# Substitutions in a nanobody against sirohydrochlorin cobaltochelatase

The surface this nanobody covers on sirohydrochlorin cobaltochelatase, an enzyme from Pseudomonadota, combines a helix, the edge of an adjacent strand and nearby loops. It presents nonpolar patches, charged side chains and exposed backbone. All structures and effects described here are computed predictions, and none has been tested experimentally.

Target sequence: MTHDRAVVLFGHGARDPAWAQPMERVRDTLRALAPELGVELAFLEFLAPTLDEAIDALVAHGARRIVIVPMFIARGGHLKNDLPKLVAAACERHPGCEIVQVLAVGEAEPVVAAMASYARQCAMEGDG

Starting nanobody: QVQLVESGGGPVEAGGSLRLSCAASGRTSEIFAMAWFRQAPGKEREFLSVLNLQADTTSIADSVKGRFTMSRDPAKITVYLQMNGLKPEDTAVYYCAAAWGWSYRSVPKPGFYDDWGQGTQVTVSS

Co-folded model of the target and the binder:
């Protein structure tokens, strides 16, 4: 499958593969919403693929623009220190591909609103 | 949307210094990067410097390295451009711009930025 534009959903990873199940649901939902996008998961540790492996594979399959979406609630050392270095290295390896890092999902207003709505719903559940 | 307002421009003699400011308001929590550009009469916008607000790193164009420095106010979304050793060829309108993400190859390009200030004039006399 060849996609000119792609999204990498980037998470920390964990030894238990079930850790990634919510990210897999996001991937599948996004693929259904936008079948024209390549959508892949990537992980910092423990799970495959790594960010480098995911980017390299997408470029090999025709990606010319990749947006990296960090699947984190908040900024931390990884987003501040590790991710910029990984993105810079990938950019150097792929001069024909634009690689864009965006804010972590927890910093995005639509996500903040959704989390607040869910919390409010949970607090109100059972009033009937 | 983000509103950007530049200030600190004006006339200055060659060899002098100016400090430009850019204050951001509106949806400032969604700003990933802020940059300075300039445009001399009859020329394209020229990249000068960029601050990555997520990584707290700056980068500056070779053409002004050693003379210009970009910094920020840690308490608010305000960035500065300190310009030293000014020359008549630095005469331009100076623009502040903001971006929603980071692309190492695209941050020097004006088209990467969606939000722009109105600019502040710097005029360097000989």
């Amino acid at each position: 499958m060849t996609h000119d534009r792609a999204v990498v959903l980037f998470g920390h990873g964990a030894r238990d593969p079930a850790w990634a199940q919510p990210m897999e649901r996001v991937r599948d939902t996004l693929r259904a919403l936008a079948p024209e996008l390549g959508v892949e998961l990537a992980f910092l540790e423990f799970l495959a693929p790594t960010l480098d492996e995911a980017i390299d594979a997408l470029v090999a399959h025709g990606a010319r623009r990749i947006v990296i979406v960090p699947m984190f609630i908040a900024r931390g050392g990884h987003l501040k220190n590790d991710l910029p270095k990984l993105v810079a290295a990938a950019c150097e390896r792929h001069p024909g591909c634009e690689i864009v890092q965006v804010l972590a999902v927890g910093e995005a207003e639509p996500v903040v609103a959704a989390m607040a709505s869910y919390a409010r719903q949970c607090a109100m559940e059972g009033d009937g | 949307q983000v509103q950007l307002v530049e200030s600190g421009g004006g006339p200055v003699e060659a060899g002098g210094s100016l400090r430009l400011s850019c204050a951001a308001s509106g949806r400032t929590s969604e700003i990933f990067a802020m940059a300075w550009f300039r445009q001399a009469p009859g020329k394209e916008r020229e990249f000068l410097s960029v601050l990555n607000l997520q990584a707290d790193t700056t980068s500056i164009a070779d053409s002004v390295k050693g003379r210009f420095t970009m910094s920020r106010d840690p308490a608010k979304i305000t960035v500065y451009l300190q310009m030293n050793g000014l020359k008549p060829e630095d005469t331009a309108v100076y623009y502040c711009a903001a971006a929603w993400g980071w692309s190492y190859r695209s941050v020097p390009k004006p088209g990467f930025y969606d939000d722009w200030g109105q600019g502040t004039q710097v005029t360097v006399s000989s």

Numbering runs sequentially along each chain, without an antibody numbering scheme. Substitutions are always in the binder, and each design is built from and compared with the best design so far.

## S103H

For S103H, the prediction is greatly reduced binding. The binder's S103, in CDR3, hydrogen bonds to target E98 and rests against target V100. With histidine, no reliable bound arrangement emerges, which suggests that a ring is too bulky this close to the strand.

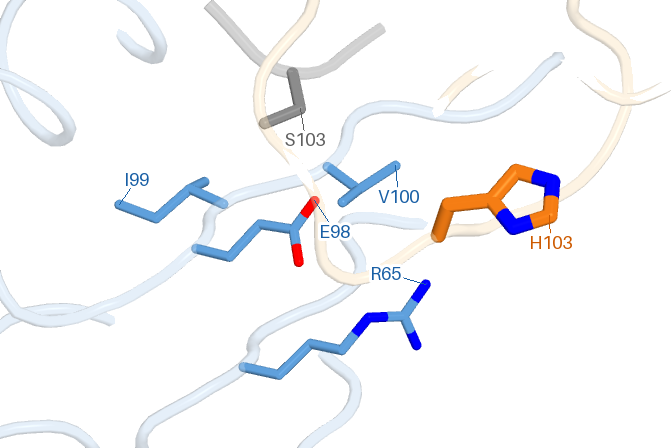
S103H overlaid on the earlier pose near target E98, I99 and V100, with the old side chain gray, the new one orange and target residues blue. These views use one predicted model apiece and draw its polar contacts as dashes; the description keeps to bonds found in a majority of the models.

## A55Y and R105M

Under A55Y and R105M, predicted binding is far worse. In CDR2, A55 only grazes target K80 and P84, while R105 in CDR3 hydrogen bonds to the backbone of target C91 and C97. Methionine cannot donate such bonds, and tyrosine may crowd the helix. The complex is too uncertain to show which matters.

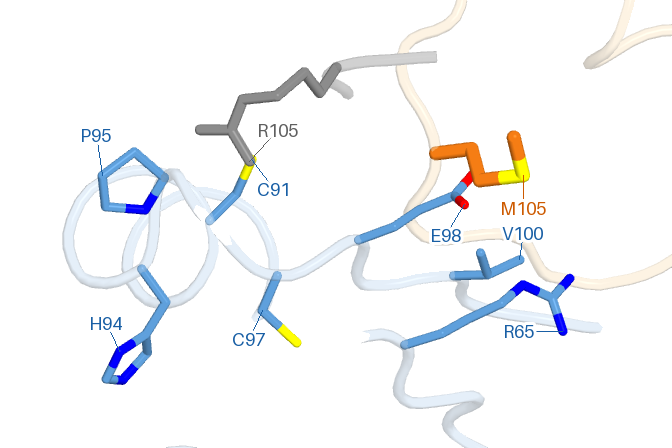
R105M overlaid on the earlier pose near target C91, P95 and C97.

## S103L

Once S103L is in the sequence, affinity is expected to be far lower. Leucine might suit the nonpolar target V100, but it gives up serine's hydrogen bond to target E98, and no dependable pose results. As with histidine, a larger group probably fits poorly where the small hydroxyl sits.

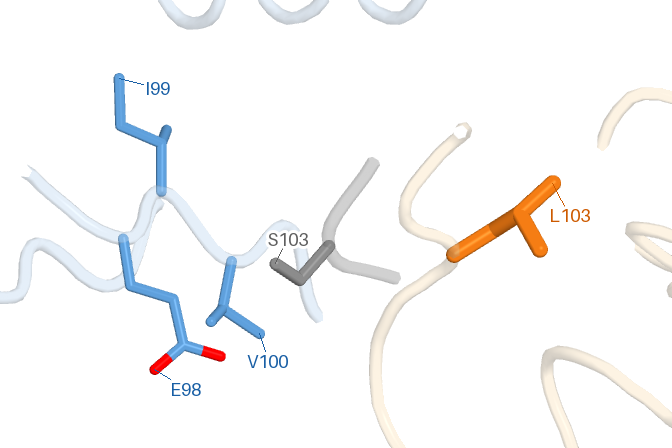
S103L overlaid on the earlier pose beside target E98, I99 and V100.

## F32K

The predicted call on F32K is a large loss of binding. In CDR1, F32 lies against target Q101, V102 and L103. Lysine replaces a flat, nonpolar ring with a flexible, charged chain, and the binder finds no convincing placement. This patch seems to want hydrophobic cover.

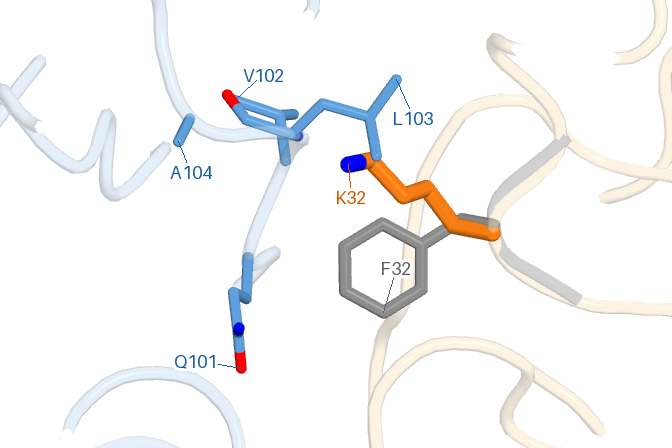
F32K overlaid on the earlier pose near target Q101, V102 and L103.

## D56E and G101A

With D56E and G101A, modelled binding is better. In CDR2, E56 keeps aspartate's salt bridge and packing with target K80. In CDR3, A101 brushes the target strand as lightly as glycine does. Glutamate's reach or a stiffer loop could help, but the contacts show no clear cause. Both substitutions carry forward in the new best design so far.

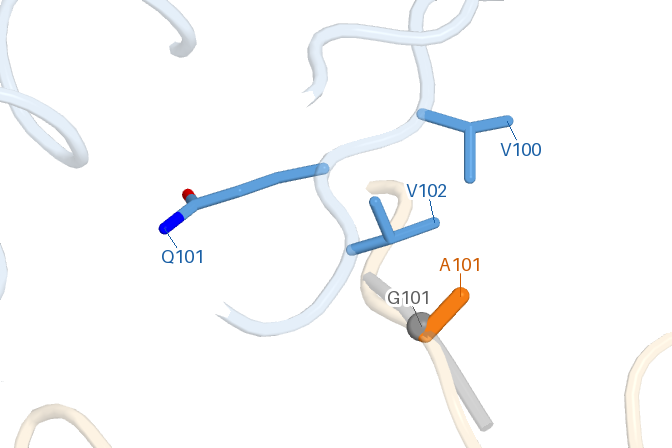
G101A beside target V100, Q101 and V102.

## W102F and S103D

Once W102F and S103D are introduced, predicted affinity is far lower. The binder's F102 retains tryptophan's backbone-to-backbone hydrogen bond with target Q101. Its D103 touches target V100, but trades serine's hydrogen bond for a negative charge beside target E98. Repulsion is a likely cause, although the smaller ring at 102 may contribute.

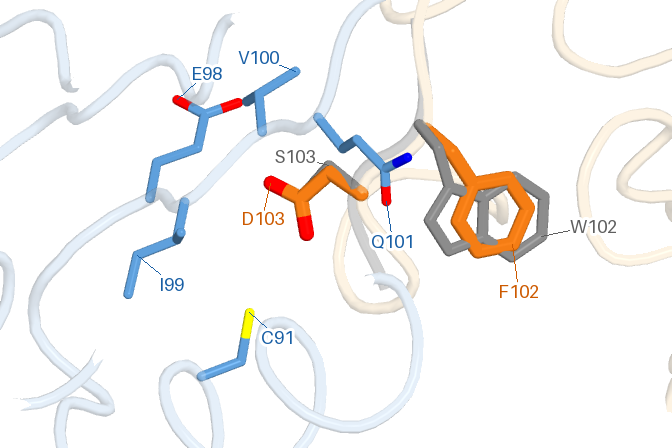
S103D and W102F near target E98, V100 and Q101.

## Y104L and R105T

For Y104L with R105T, the prediction is sharply reduced binding. In CDR3, Y104 hydrogen bonds to the backbone of target P84 and covers V87, A88 and C91 on the helix. Its neighbor R105 bonds to the target's C91 backbone and leans on P95. Leucine lacks the hydroxyl and threonine the reach, so either could explain why no credible pose remains.

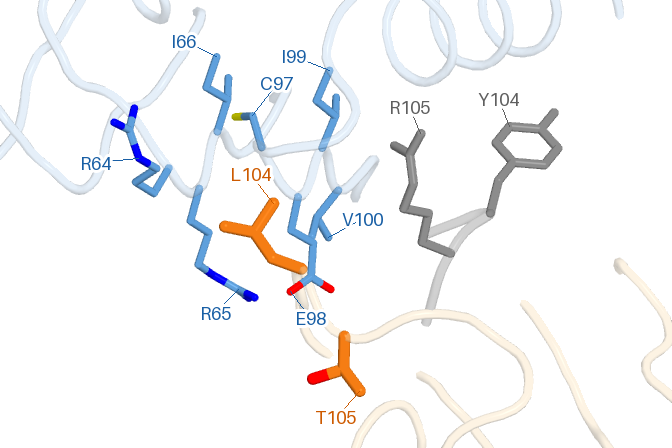
Y104L and R105T overlaid on the earlier pose near target C97, E98, I99 and V100.

## G111E

Under G111E, computed binding is better. Neither glycine nor glutamate at this CDR3 position makes a lasting contact with the target, so contacts do not explain the gain. An effect on loop shape or overall charge is possible. G111E joins the best design so far.

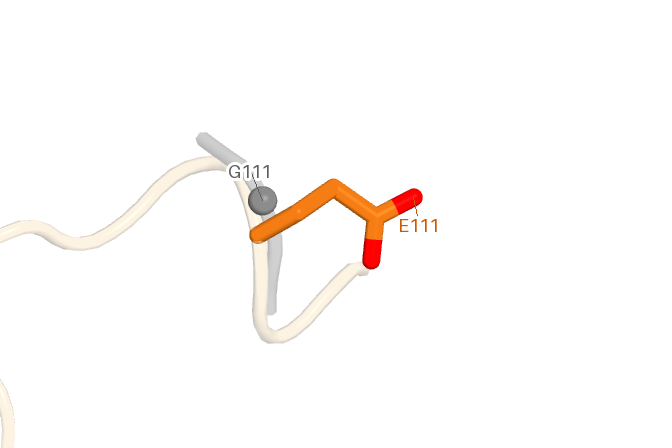
G111E, with no target residue close enough to be drawn.

## Q54E and S106R

Once Q54E and S106R are in place, affinity is expected to be lower. In CDR2, Q54 hydrogen bonds to target R75 and touches L103; glutamate forms a salt bridge with R75 but leaves L103. In CDR3, R106 loses serine's hydrogen bond to target E98, merely packing against it, and brings positive charge near target R65.

Those costs may outweigh both the salt bridge and new backbone bonds from binder S29 and I31 to target R75. A charge has to be judged against all of its neighbors.

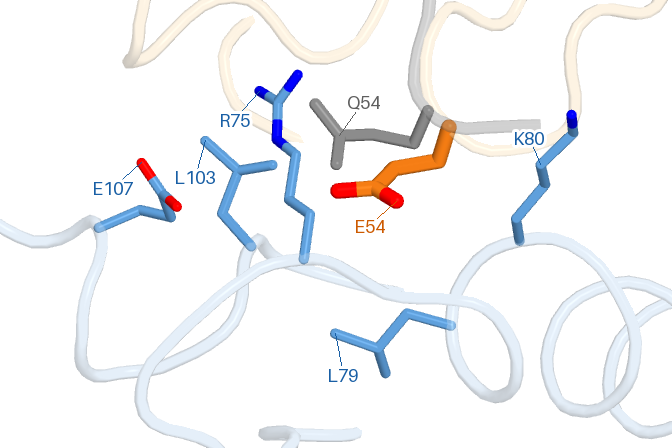
Q54E among target R75, L79, K80 and L103.

## Q54M and A101H

The predicted call on Q54M with A101H is reduced binding. The binder's M54 still lies against target R75, without the hydrogen bond, and contacts L79 in place of L103. Its H101 presses on target V100, which alanine only skims. The lost bond or the added bulk beside the strand could be responsible.

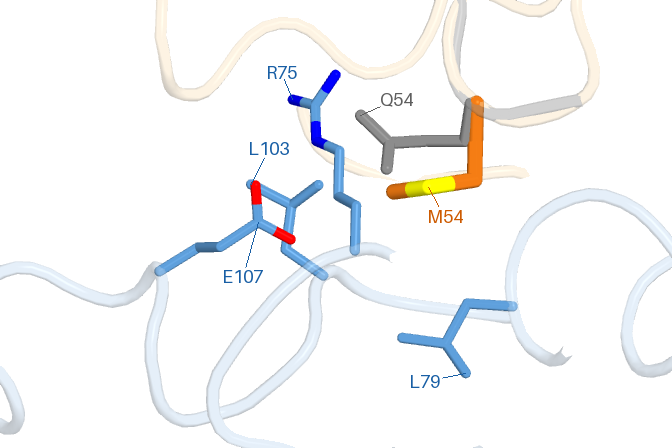
Q54M near target R75, L79 and L103.

## F32N

Under F32N, predicted binding is far worse. Asparagine gains a hydrogen bond to the backbone of target Q101 and still touches L103, but loses phenylalanine's packing on Q101 and V102. Together with the lysine result, this suggests that a polar contact cannot replace the broad nonpolar ring.

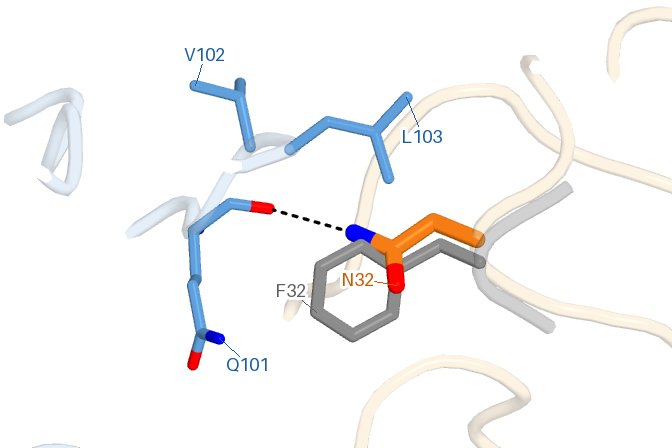
F32N beside target Q101, V102 and L103.

## Q54V and W100R

Once Q54V and W100R are in the sequence, predicted affinity is higher. The binder's V54 gives up glutamine's hydrogen bond and nestles against target R75 and L79. In CDR3, W100 only grazes target L103, and arginine is similarly peripheral, brushing V102 and L103.

Methionine at 54 reaches the same two target residues in a design that fares worse, so touching L79 is not a sufficient explanation. Valine's compact shape may help, or the gain may come from R100. Both substitutions pass into the best design so far.

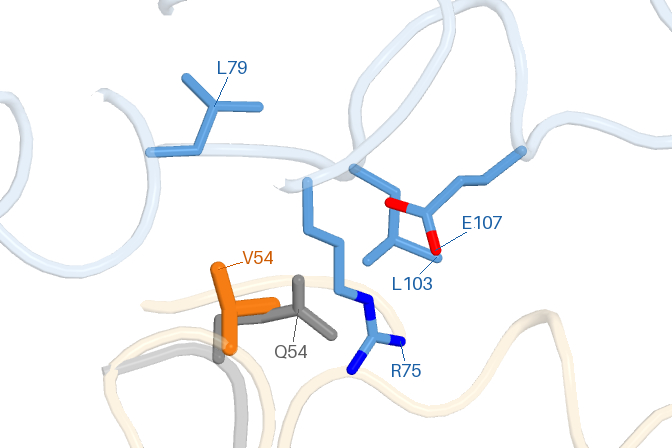
Q54V near target R75, L79 and L103.

## K109L

For K109L, the prediction is essentially no change in binding. Neither side chain at this CDR3 position engages the target steadily, which fits the indifference to losing a charge. The best design so far keeps lysine.

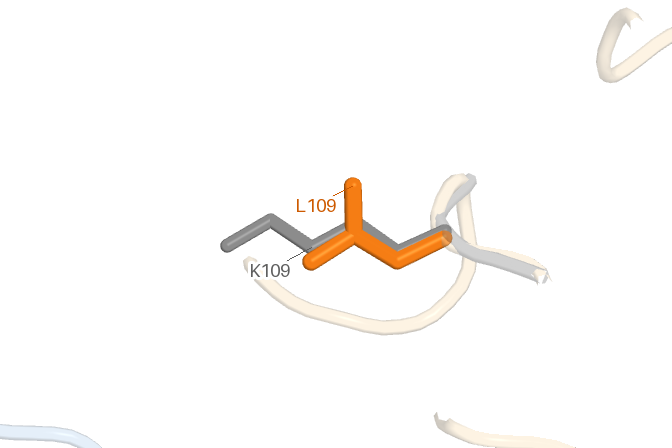
K109L, with no target residue within drawing range.

## E56Q and S106H

Under E56Q and S106H, modelled binding is worse. The binder's Q56 stays against target K80, but the salt bridge becomes a neutral hydrogen bond. Its H106 rests on target E98 without serine's hydrogen bond, and binder S103 loses its bond to E98 too. Weakening either polar site could account for the decline, despite added contact between binder Y104 and target C91.

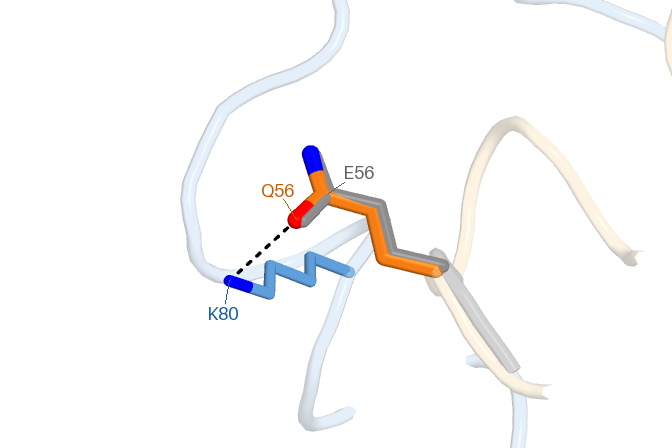
E56Q beside target K80.

## A101V and R105Y

Once A101V and R105Y are introduced, affinity is expected to be far lower. The binder's V101 sits more closely on target V100 and V102 than alanine does. Its Y105 still touches target C91, but loses arginine's hydrogen bond to that backbone and its contact with P95. The loss of arginine is a plausible cause, though crowding at 101 cannot be excluded.

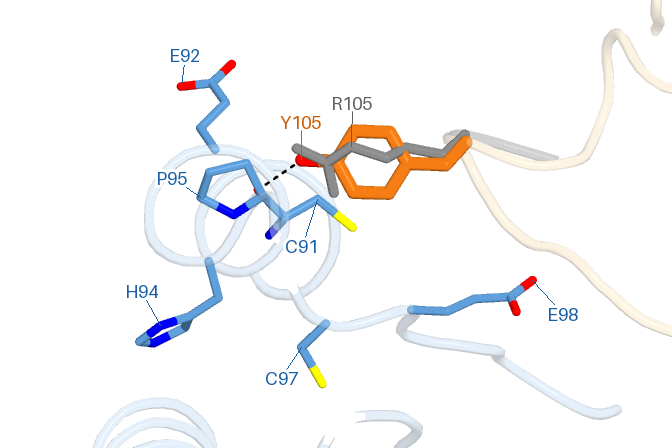
R105Y near target C91, H94, P95 and C97.

## S29Y and F32H

The predicted call on S29Y with F32H is reduced binding. In CDR1, S29 is marginal to the interface, whereas Y29 hydrogen bonds to target E109 and, through its backbone, to R75. The binder's H32 keeps contact with target Q101 but not V102 or L103, and binder L53 loses its backbone bond to R75. Thinner hydrophobic cover at 32 may again be the main cost, although the pair is not separated.

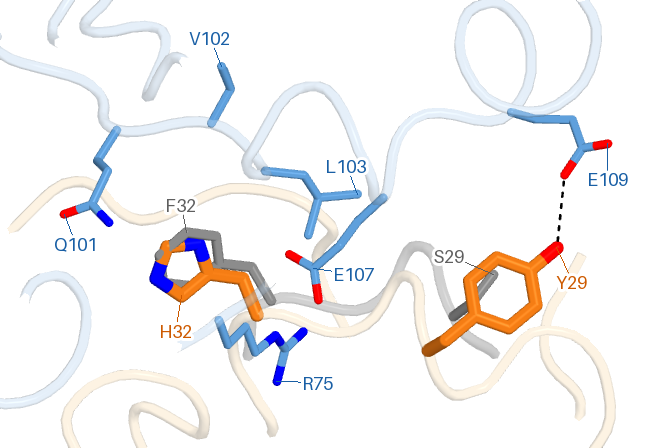
F32H and S29Y near target R75, Q101, V102, L103 and E109.

## The final design and the target's preferences

The best design overall carries Q54V, D56E, W100R, G101A and G111E. Its predicted binding is far better than that of the starting nanobody, and its interface is modelled with confidence.

Final sequence: QVQLVESGGGPVEAGGSLRLSCAASGRTSEIFAMAWFRQAPGKEREFLSVLNLVAETTSIADSVKGRFTMSRDPAKITVYLQMNGLKPEDTAVYYCAAARAWSYRSVPKPEFYDDWGQGTQVTVSS

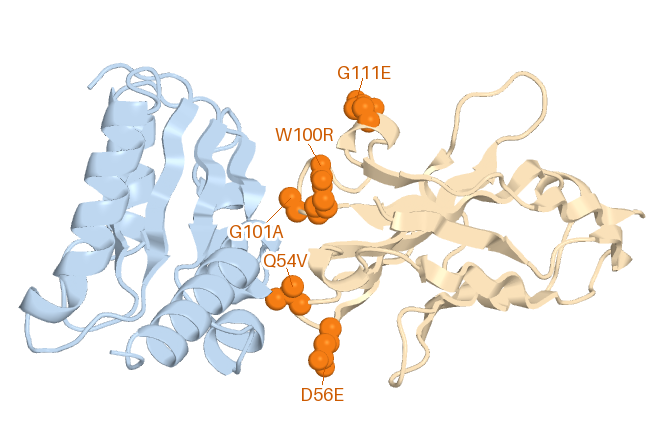
The whole final complex, with the target pale blue, the binder pale orange and side chains changed from the start as orange spheres.

The predictions favor preserving the CDR3 stretch that spans the target's strand and helix. The binder's W102 pairs its backbone with target Q101, and small hydroxyl side chains at 103 and 106 hydrogen bond to target E98. Its Y104 covers target V87 and A88 while bonding to the P84 backbone, and R105 reaches the C91 backbone and P95. Of these, only 103 is tested alone.

Elsewhere, they favor phenylalanine at binder position 32, over target Q101, V102 and L103. In CDR2, the preferred combination is a compact nonpolar residue at 54 against target R75 and L79, alanine at 55 against P84, and an acid at 56 facing K80. The binder's R100, A101 and E111 are worth retaining, although direct contacts do not establish their roles.

The predictions argue against bulk or negative charge at binder position 103 and against polar or charged replacements for F32. With less certainty, because the evidence comes from paired substitutions, they also discourage replacing R105, neutralizing 56, or placing large side chains at 101 and 106.